Student: The target is a META domain-containing protein from Alistipes onderdonkii, possibly just one domain of it, and the binder is an 82-residue minibinder.

Target sequence: MSSADAPAASRGTSLPLVGTQWYLREMGGKTREMLGADSAAFTLVLSDSANLVAGSGAGNRFFGEYRCDLNMLSIRVQGRTQMFCPRLDSEDRYLRMLDSVKSYCIHADTLRLYDCHDREFAVFIGR

Starting binder: GGIEVYKVDDEHILVRDEDGNVRLYDDEGNILVEYKNYDPKETLIEALEKILPSLKFMAQLDEDMKEVAEAVKKALEFVKKQ

Backbone model:
């Protein structure tokens, strides 16, 4: 939580959790390309009005709610579109992993998510 | 309870399945949106009211979702009249 001068986040600040467009880099040891191979897939945005989340899985949009307190984070995926998706297994895995989040940290442009055992299971890059 | 099916208008059918999951279909049978039930005591109206704010947030981020959000709003209004 130290505010170090980080060169990757536009010199000196970490991106905020809320309002940033987060793009999955990896989860469960697999890169985004291994999971779906679509550069626009697996995104996450948290709103500051009414604790809302939204984004994209492998082919569908999802939406829901979050709670955040200090480094604690929980996400509840409430719904999604249901279009045909050849990688529905990867999308289901992504949404289930979001439901499993217990905490996070951000360094520069990088968001890391942790489970209830403080094990990192997902990494996002913000823009 | 059981399965609930509502013909909301000529273009939309709303279904609540036995597990409480809610789906809104278009007139071609495609699922426009699906809500997975996390609370067995939640009513259909409560479910629709819960997801509409987050769906509208999604619609702010993605223009294509605005029509879906409006369809869900119409479905909620329809169910409230029943």
């Amino acid at each position: 939580m130290s505010s170090a001068d980080a060169p990757a986040a536009s010199r000196g600040t970490s991106l905020p959790l809320v309002g940033t467009q987060w793009y999955l880099r990896e989860m469960g040891g697999k890169t985004r390309e291994m999971l779906g191979a679509d550069s626009a897939a697996f995104t996450l945005v948290l709103s500051d009005s009414a604790n809302l989340v939204a984004g994209s899985g492998a082919g569908n949009r999802f939406f829901g709610e979050y709670r955040c307190d200090l480094n604690m984070l929980s996400i509840r995926v409430q719904g999604r579109t249901q279009m045909f998706c050849p990688r529905l297994d990867s999308e289901d895995r992504y949404l289930r992993m979001l439901d499993s989040v217990k905490s996070y940290c951000i360094h520069a442009d990088t968001l890391r998510l942790y489970d209830c055992h403080d094990r990192e299971f997902a990494v996002f890059i913000g823009r | 309870g059981g399965i609930e099916v509502y013909k909301v208008d000529d273009e939309h059918i709303l279904v609540r399945d036995e597990d409480g999951n809610v789906r809104l279909y278009d007139d071609e049978g495609n699922i426009l949106v699906e809500y997975k039930n996390y609370d067995p005591k939640e009513t259909l109206i409560e479910a629709l009211e819960k997801i509409l704010p987050s769906l509208k947030f999604m619609a702010q981020l993605d223009e294509d979702m605005k029509e879906v959000a409006e369809a869900v709003k119409k479905a909620l209004e329809f169910v409230k009249k029943q």

What is the site like?

Tutor: It is mostly a beta-sheet face, with hydrophobic residues such as Val45, Leu52, Ala54 and Phe63 near the polar Arg61 and Gln78. The binder's fourth strand pairs with the target backbone at Gln78 and Arg80, while its two helices cover the face. All structures and binding outcomes here come from computation, not experiment. Each variant is compared with the template, the best binder so far.

Student: Should Phe57Gln be considered a gain-of-binding variant?

Tutor: No, it is predicted to lose binding heavily. Phe57, in the binder's first helix, rests on the target's Val45, Ser47, Leu52 and Ala54. With glutamine, no reliable complex emerges. A polar amide is presumably a poor cover for this largely nonpolar patch.

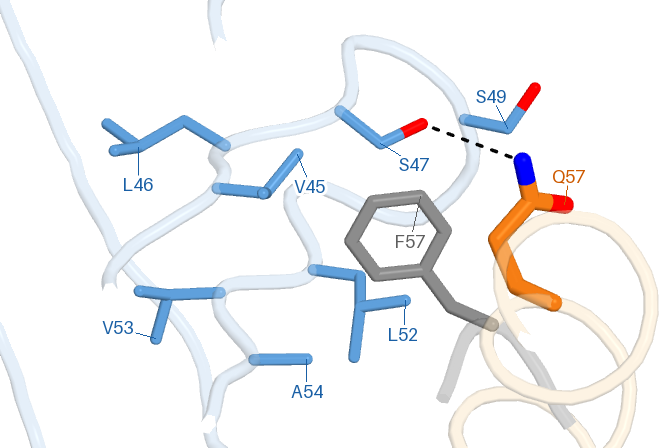
Phe57Gln near the target's Val45, Leu52 and Ala54, with the old side chain gray, the new one orange and target residues blue. Here and below, any dashes link polar atoms that lie close in one sampled model; the description keeps to bonds found in a majority of the models.

Student: Does binding get worse or better with Asp64Glu?

Tutor: Better, the predictions say, and this becomes the template. Either acid in the binder's second helix forms a salt bridge with the target's Arg61, while binder Phe57 loses touch with target Val45. Glutamate's extra reach might ease the pairing, but the contacts show no clear reason for the gain.

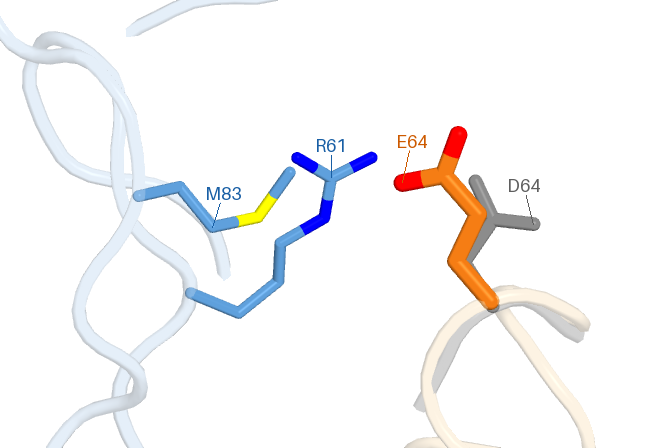
Asp64Glu beside the target's Arg61 and Met83.

Student: Does Tyr35Phe compromise binding relative to the template?

Tutor: No, it is a predicted improvement and is carried forward. In the binder's fourth strand, tyrosine lies against the target's Gln78, whereas phenylalanine meets Phe63. Binder Ile51 switches from target Phe63 to Gln78, and binder Tyr38 loses its contacts. Removing the hydroxyl probably lets the ring settle into more hydrophobic surroundings.

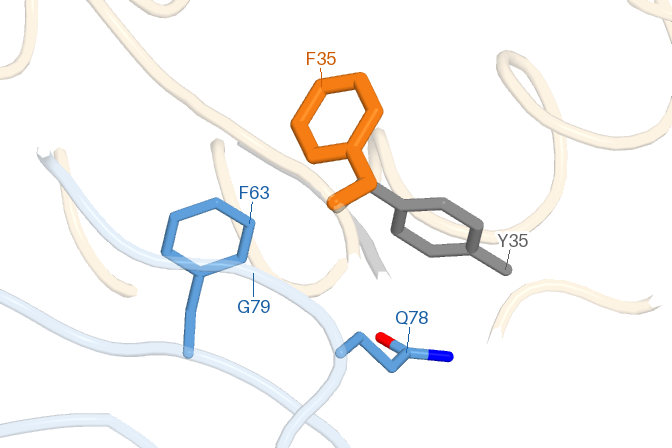
Tyr35Phe with the target's Phe63, Gln78 and Gly79.

Student: Does Phe57Trp weaken binding?

Tutor: Yes, in the model it does. Tryptophan keeps phenylalanine's target partners, which now include Val53, and adds Leu46, but binder Leu61 comes away from target Val45. The larger ring may crowd its helix neighbor, so touching more residues need not help.

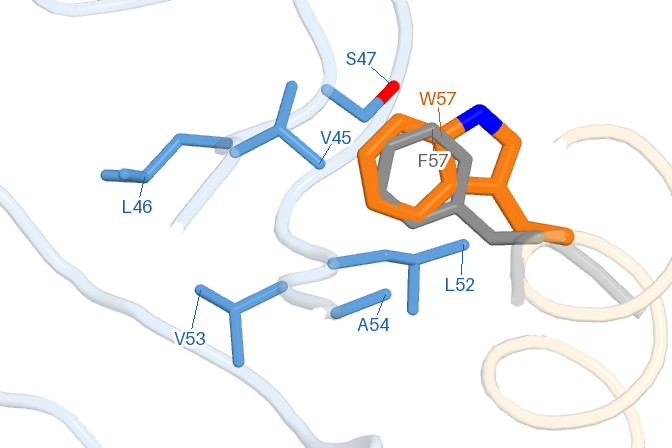
Phe57Trp among the target's Val45, Leu46, Leu52 and Ala54.

Student: Does the Met58Thr substitution tend to improve or spoil binding?

Tutor: It tends to spoil predicted binding. From the binder's first helix, methionine stretches across the target's Ala54, Gly55, Arg61 and Phe63. Threonine reaches only Ala54, and binder Phe35 also loses target Phe63. The short, polar side chain probably leaves a gap.

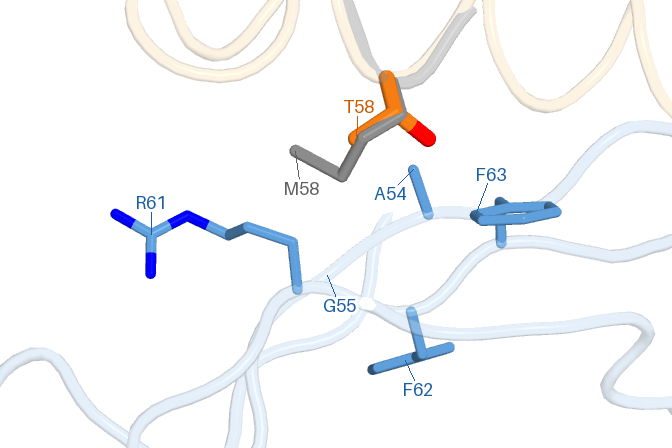
Met58Thr facing the target's Ala54, Gly55, Arg61 and Phe63.

Student: How would you describe the impact of Phe57Ile with Met65Leu?

Tutor: Strongly negative, by prediction. In the template, binder Phe57 covers its patch and Met65, in the second helix, lies against the target's Arg61 and Thr81. The variant has no dependable bound arrangement. Isoleucine may be unable to replace a flat ring, but the blame cannot be divided between the substitutions.

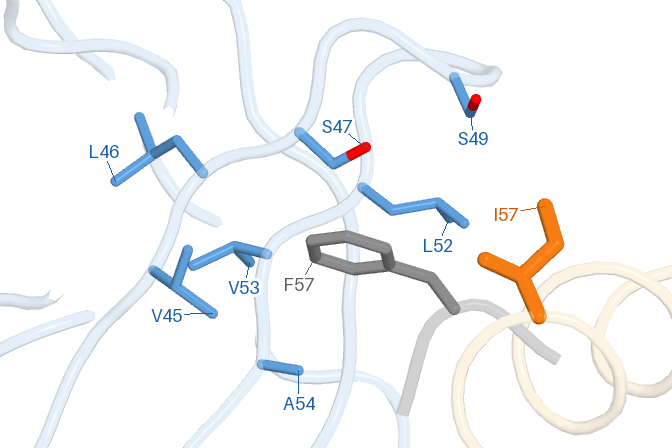
Phe57Ile near the target's Val45, Leu52 and Ala54.

Student: Should Phe57His count as a gain-of-binding variant?

Tutor: No, the computed loss is large. Histidine keeps the target's Ser47 and Leu52 but gives up Val45, Val53 and Ala54. Binder Phe35 and Met58 also separate from target Phe63. Being aromatic seems insufficient when the ring is smaller and more polar.

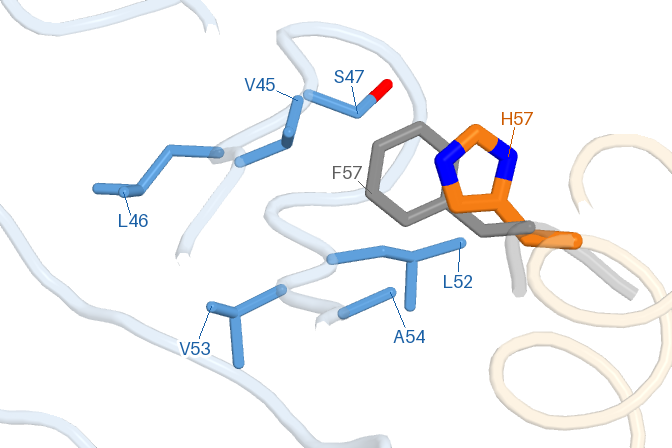
Phe57His with the target's Val45, Ser47, Leu52 and Ala54.

Student: Is binding worse or better with Leu32Phe plus Phe57Trp?

Tutor: Worse, going by the model. At position 32, in the binder's fourth strand, either residue only grazes the target's Thr81 and Gln82. Tryptophan again adds target Leu46 while binder Leu61 loses target Val45. A new salt bridge from binder Lys36 to target Asp99 does not rescue the variant, which resembles Phe57Trp alone.

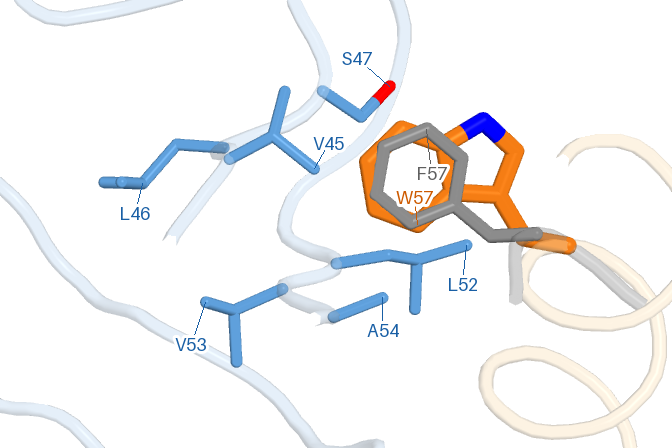
Phe57Trp beside the target's Val45, Leu46 and Leu52.

Student: Does Asn37His compromise binding?

Tutor: No, it is predicted to roughly match the template, which stays. Asn37, in a binder loop, has a backbone hydrogen bond to the target's Arg76, while histidine makes no lasting contact. That bond appears dispensable.

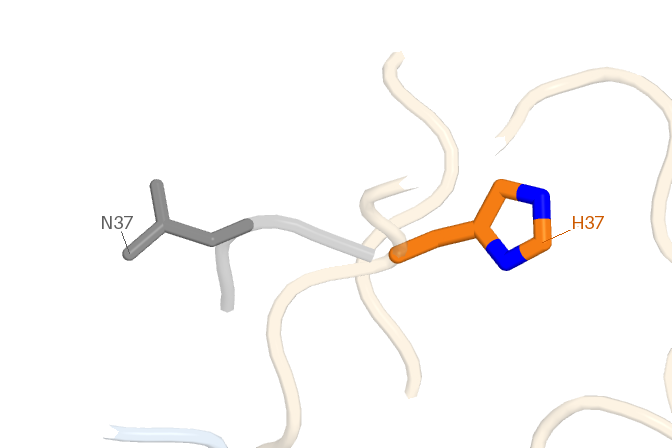
Asn37His, with the old binder laid onto the new pose and no target residue near enough to draw.

Student: Does Lys36Glu weaken binding?

Tutor: No, modelled binding looks unaffected, so the template stays. Either residue in the binder's fourth strand pairs backbone to backbone with the target's Gln78. Glutamate adds packing along target Val77 to Arg80 and a salt bridge with Arg80. Perhaps water competes for those charges and offsets the benefit.

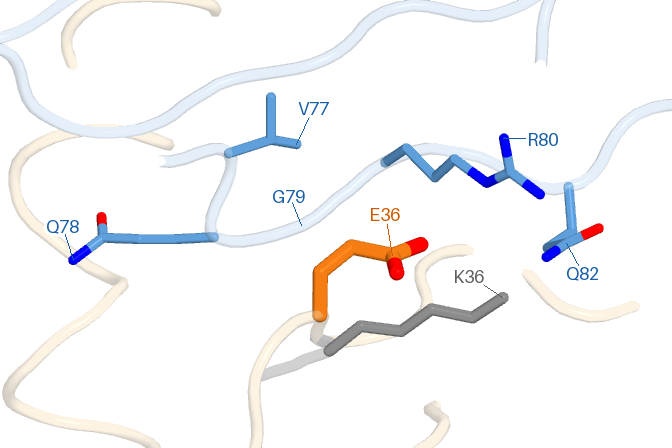
Lys36Glu alongside the target's Val77, Gln78, Gly79 and Arg80.

Student: Does the reversal Glu64Asp tend to improve or spoil binding?

Tutor: It seems to do neither in the predictions, and the template keeps Glu64. The salt bridge to the target's Arg61 survives. Glutamate's earlier advantage is therefore uncertain, or depends on the rest of the binder, which now carries Phe35.

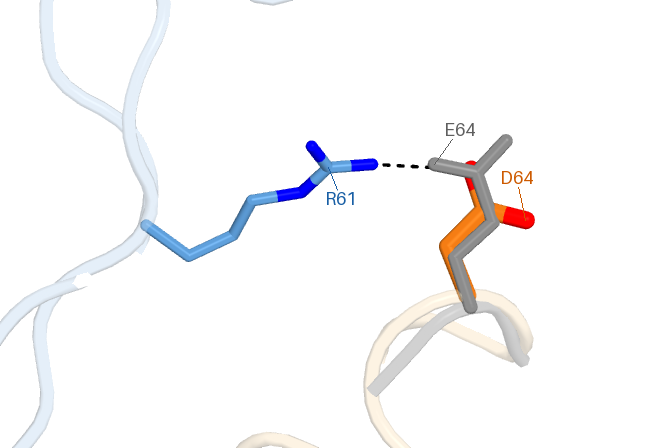
Glu64Asp next to the target's Arg61.

Student: What is the impact of Phe57His with Met58Ile?

Tutor: Very negative, as computed. Histidine retains only the target's Leu52, and isoleucine keeps Ala54 and Phe63 but loses Gly55 and Arg61. Phe57His alone already brings a large predicted loss, so this says little about isoleucine.

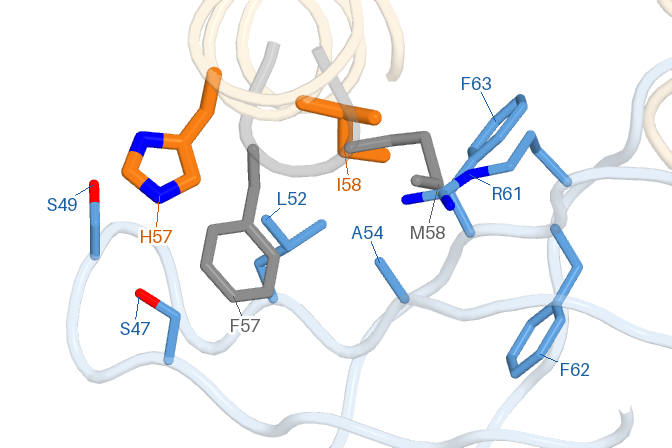
Phe57His and Met58Ile near the target's Leu52, Ala54, Arg61 and Phe63.

Student: Should Ser54Asn be considered a gain-of-binding variant?

Tutor: No, it is expected to lose a great deal of binding. Ser54, in the binder's first helix, nestles against the target's Phe63 and Gly64 and hydrogen-bonds to Gln78. Asparagine touches target Leu52 and Phe63 and bonds to the Gly64 backbone instead, while binder Pro53 leaves target Leu52. The space probably suits only a small side chain.

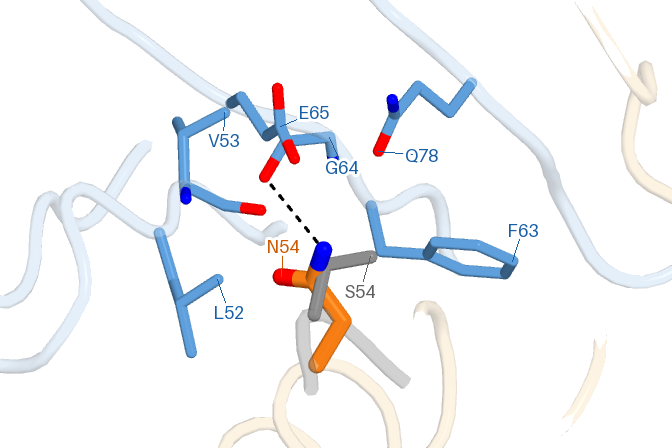
Ser54Asn among the target's Leu52, Phe63, Gly64 and Gln78.

Student: Does binding get worse or better with Leu32Met and Lys36Glu together?

Tutor: Better, by prediction, and both enter the template. Leucine only brushes the target's Thr81 and Gln82, whereas the longer, flexible methionine packs against Met83. Binder Glu36 keeps the backbone pairing with target Gln78, this time without a salt bridge. Since Lys36Glu alone looks neutral, methionine is the likelier contributor, though the two may cooperate.

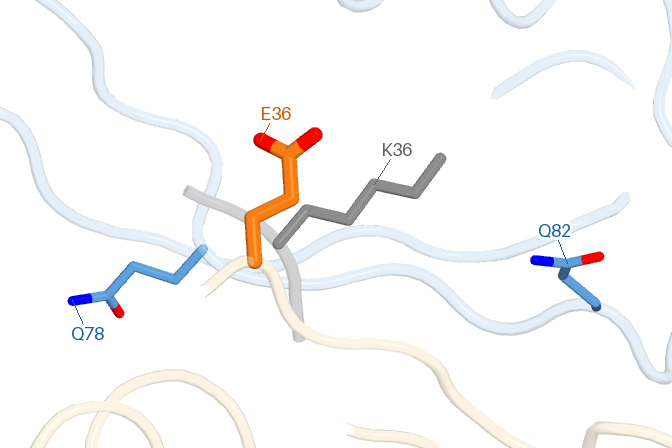
Lys36Glu with the target's Gln78 and Gln82.

Student: Does the reversal Phe35Tyr compromise binding?

Tutor: Yes, it compromises predicted binding severely. The ring shifts from the target's Phe63 back to Gln78, and binder Ser54 loses both its hydrogen bond to that glutamine and its contact with target Gly64. The hydroxyl seems to disturb the neighboring fit, in line with the earlier preference for phenylalanine.

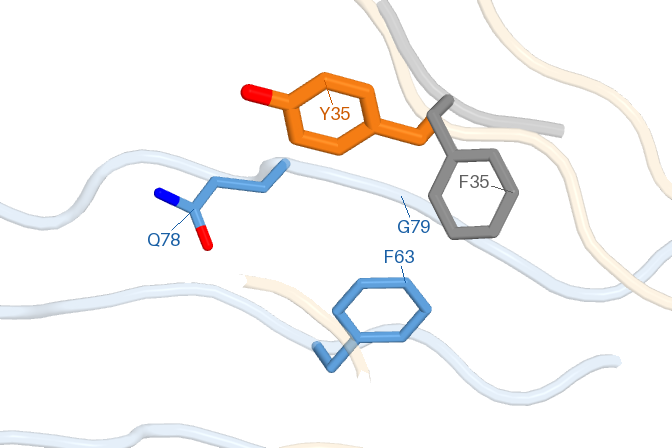
Phe35Tyr beside the target's Phe63, Gln78 and Gly79.

Student: Does Ser54Tyr weaken binding?

Tutor: Yes, the model has it weakening greatly. Tyrosine touches the target's Leu52, Phe63, Gly64 and Gln78, but serine's hydrogen bond is gone. Binder Pro53, Phe57 and Met58 lose target Leu52, Val53 and Gly55, respectively. As with asparagine, extra bulk probably unseats the helix.

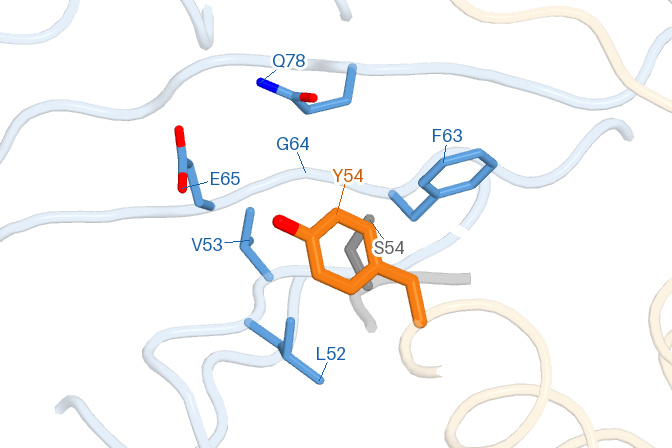
Ser54Tyr against the target's Leu52, Phe63, Gly64 and Gln78.

Student: Which design is best overall?

Tutor: The one carrying Leu32Met, Tyr35Phe, Lys36Glu and Asp64Glu. It is predicted to bind far better than the start, with a confidently modelled interface.

Final binder: GGIEVYKVDDEHILVRDEDGNVRLYDDEGNIMVEFENYDPKETLIEALEKILPSLKFMAQLDEEMKEVAEAVKKALEFVKKQ

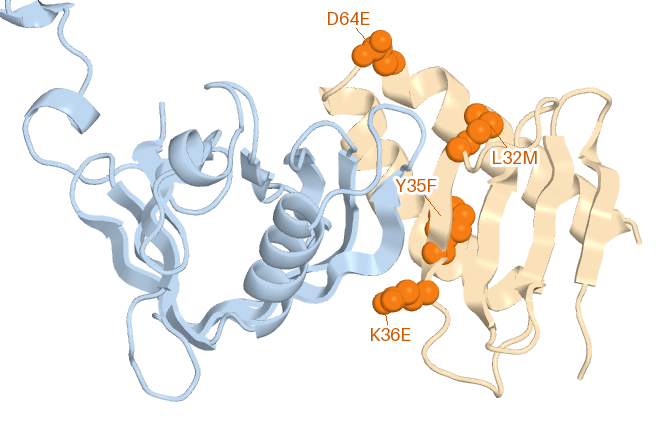
The whole final complex, with the target pale blue, the binder pale orange and side chains that differ from the start as orange spheres.

Student: What does this target want from a binder?

Tutor: The predictions favor a close hydrophobic fit beside a paired strand. Binder Phe57 covers the target's Val45, Leu52 and Ala54, and binder Phe35 and the long Met58 meet target Phe63. Position 54 favors a small serine that can hydrogen-bond to target Gln78.

Around that core, the backbone of binder residues 34 and 36 pairs with target Arg80 and Gln78. Acids at binder positions 62 and 64 meet target Arg61, with no firm preference for length at 64, and methionine at 32 probably helps by reaching target Met83.

The predictions argue against polar or oversized replacements at binder position 57, tyrosine at 35, threonine at 58 and larger side chains at 54, even when they touch more of the target.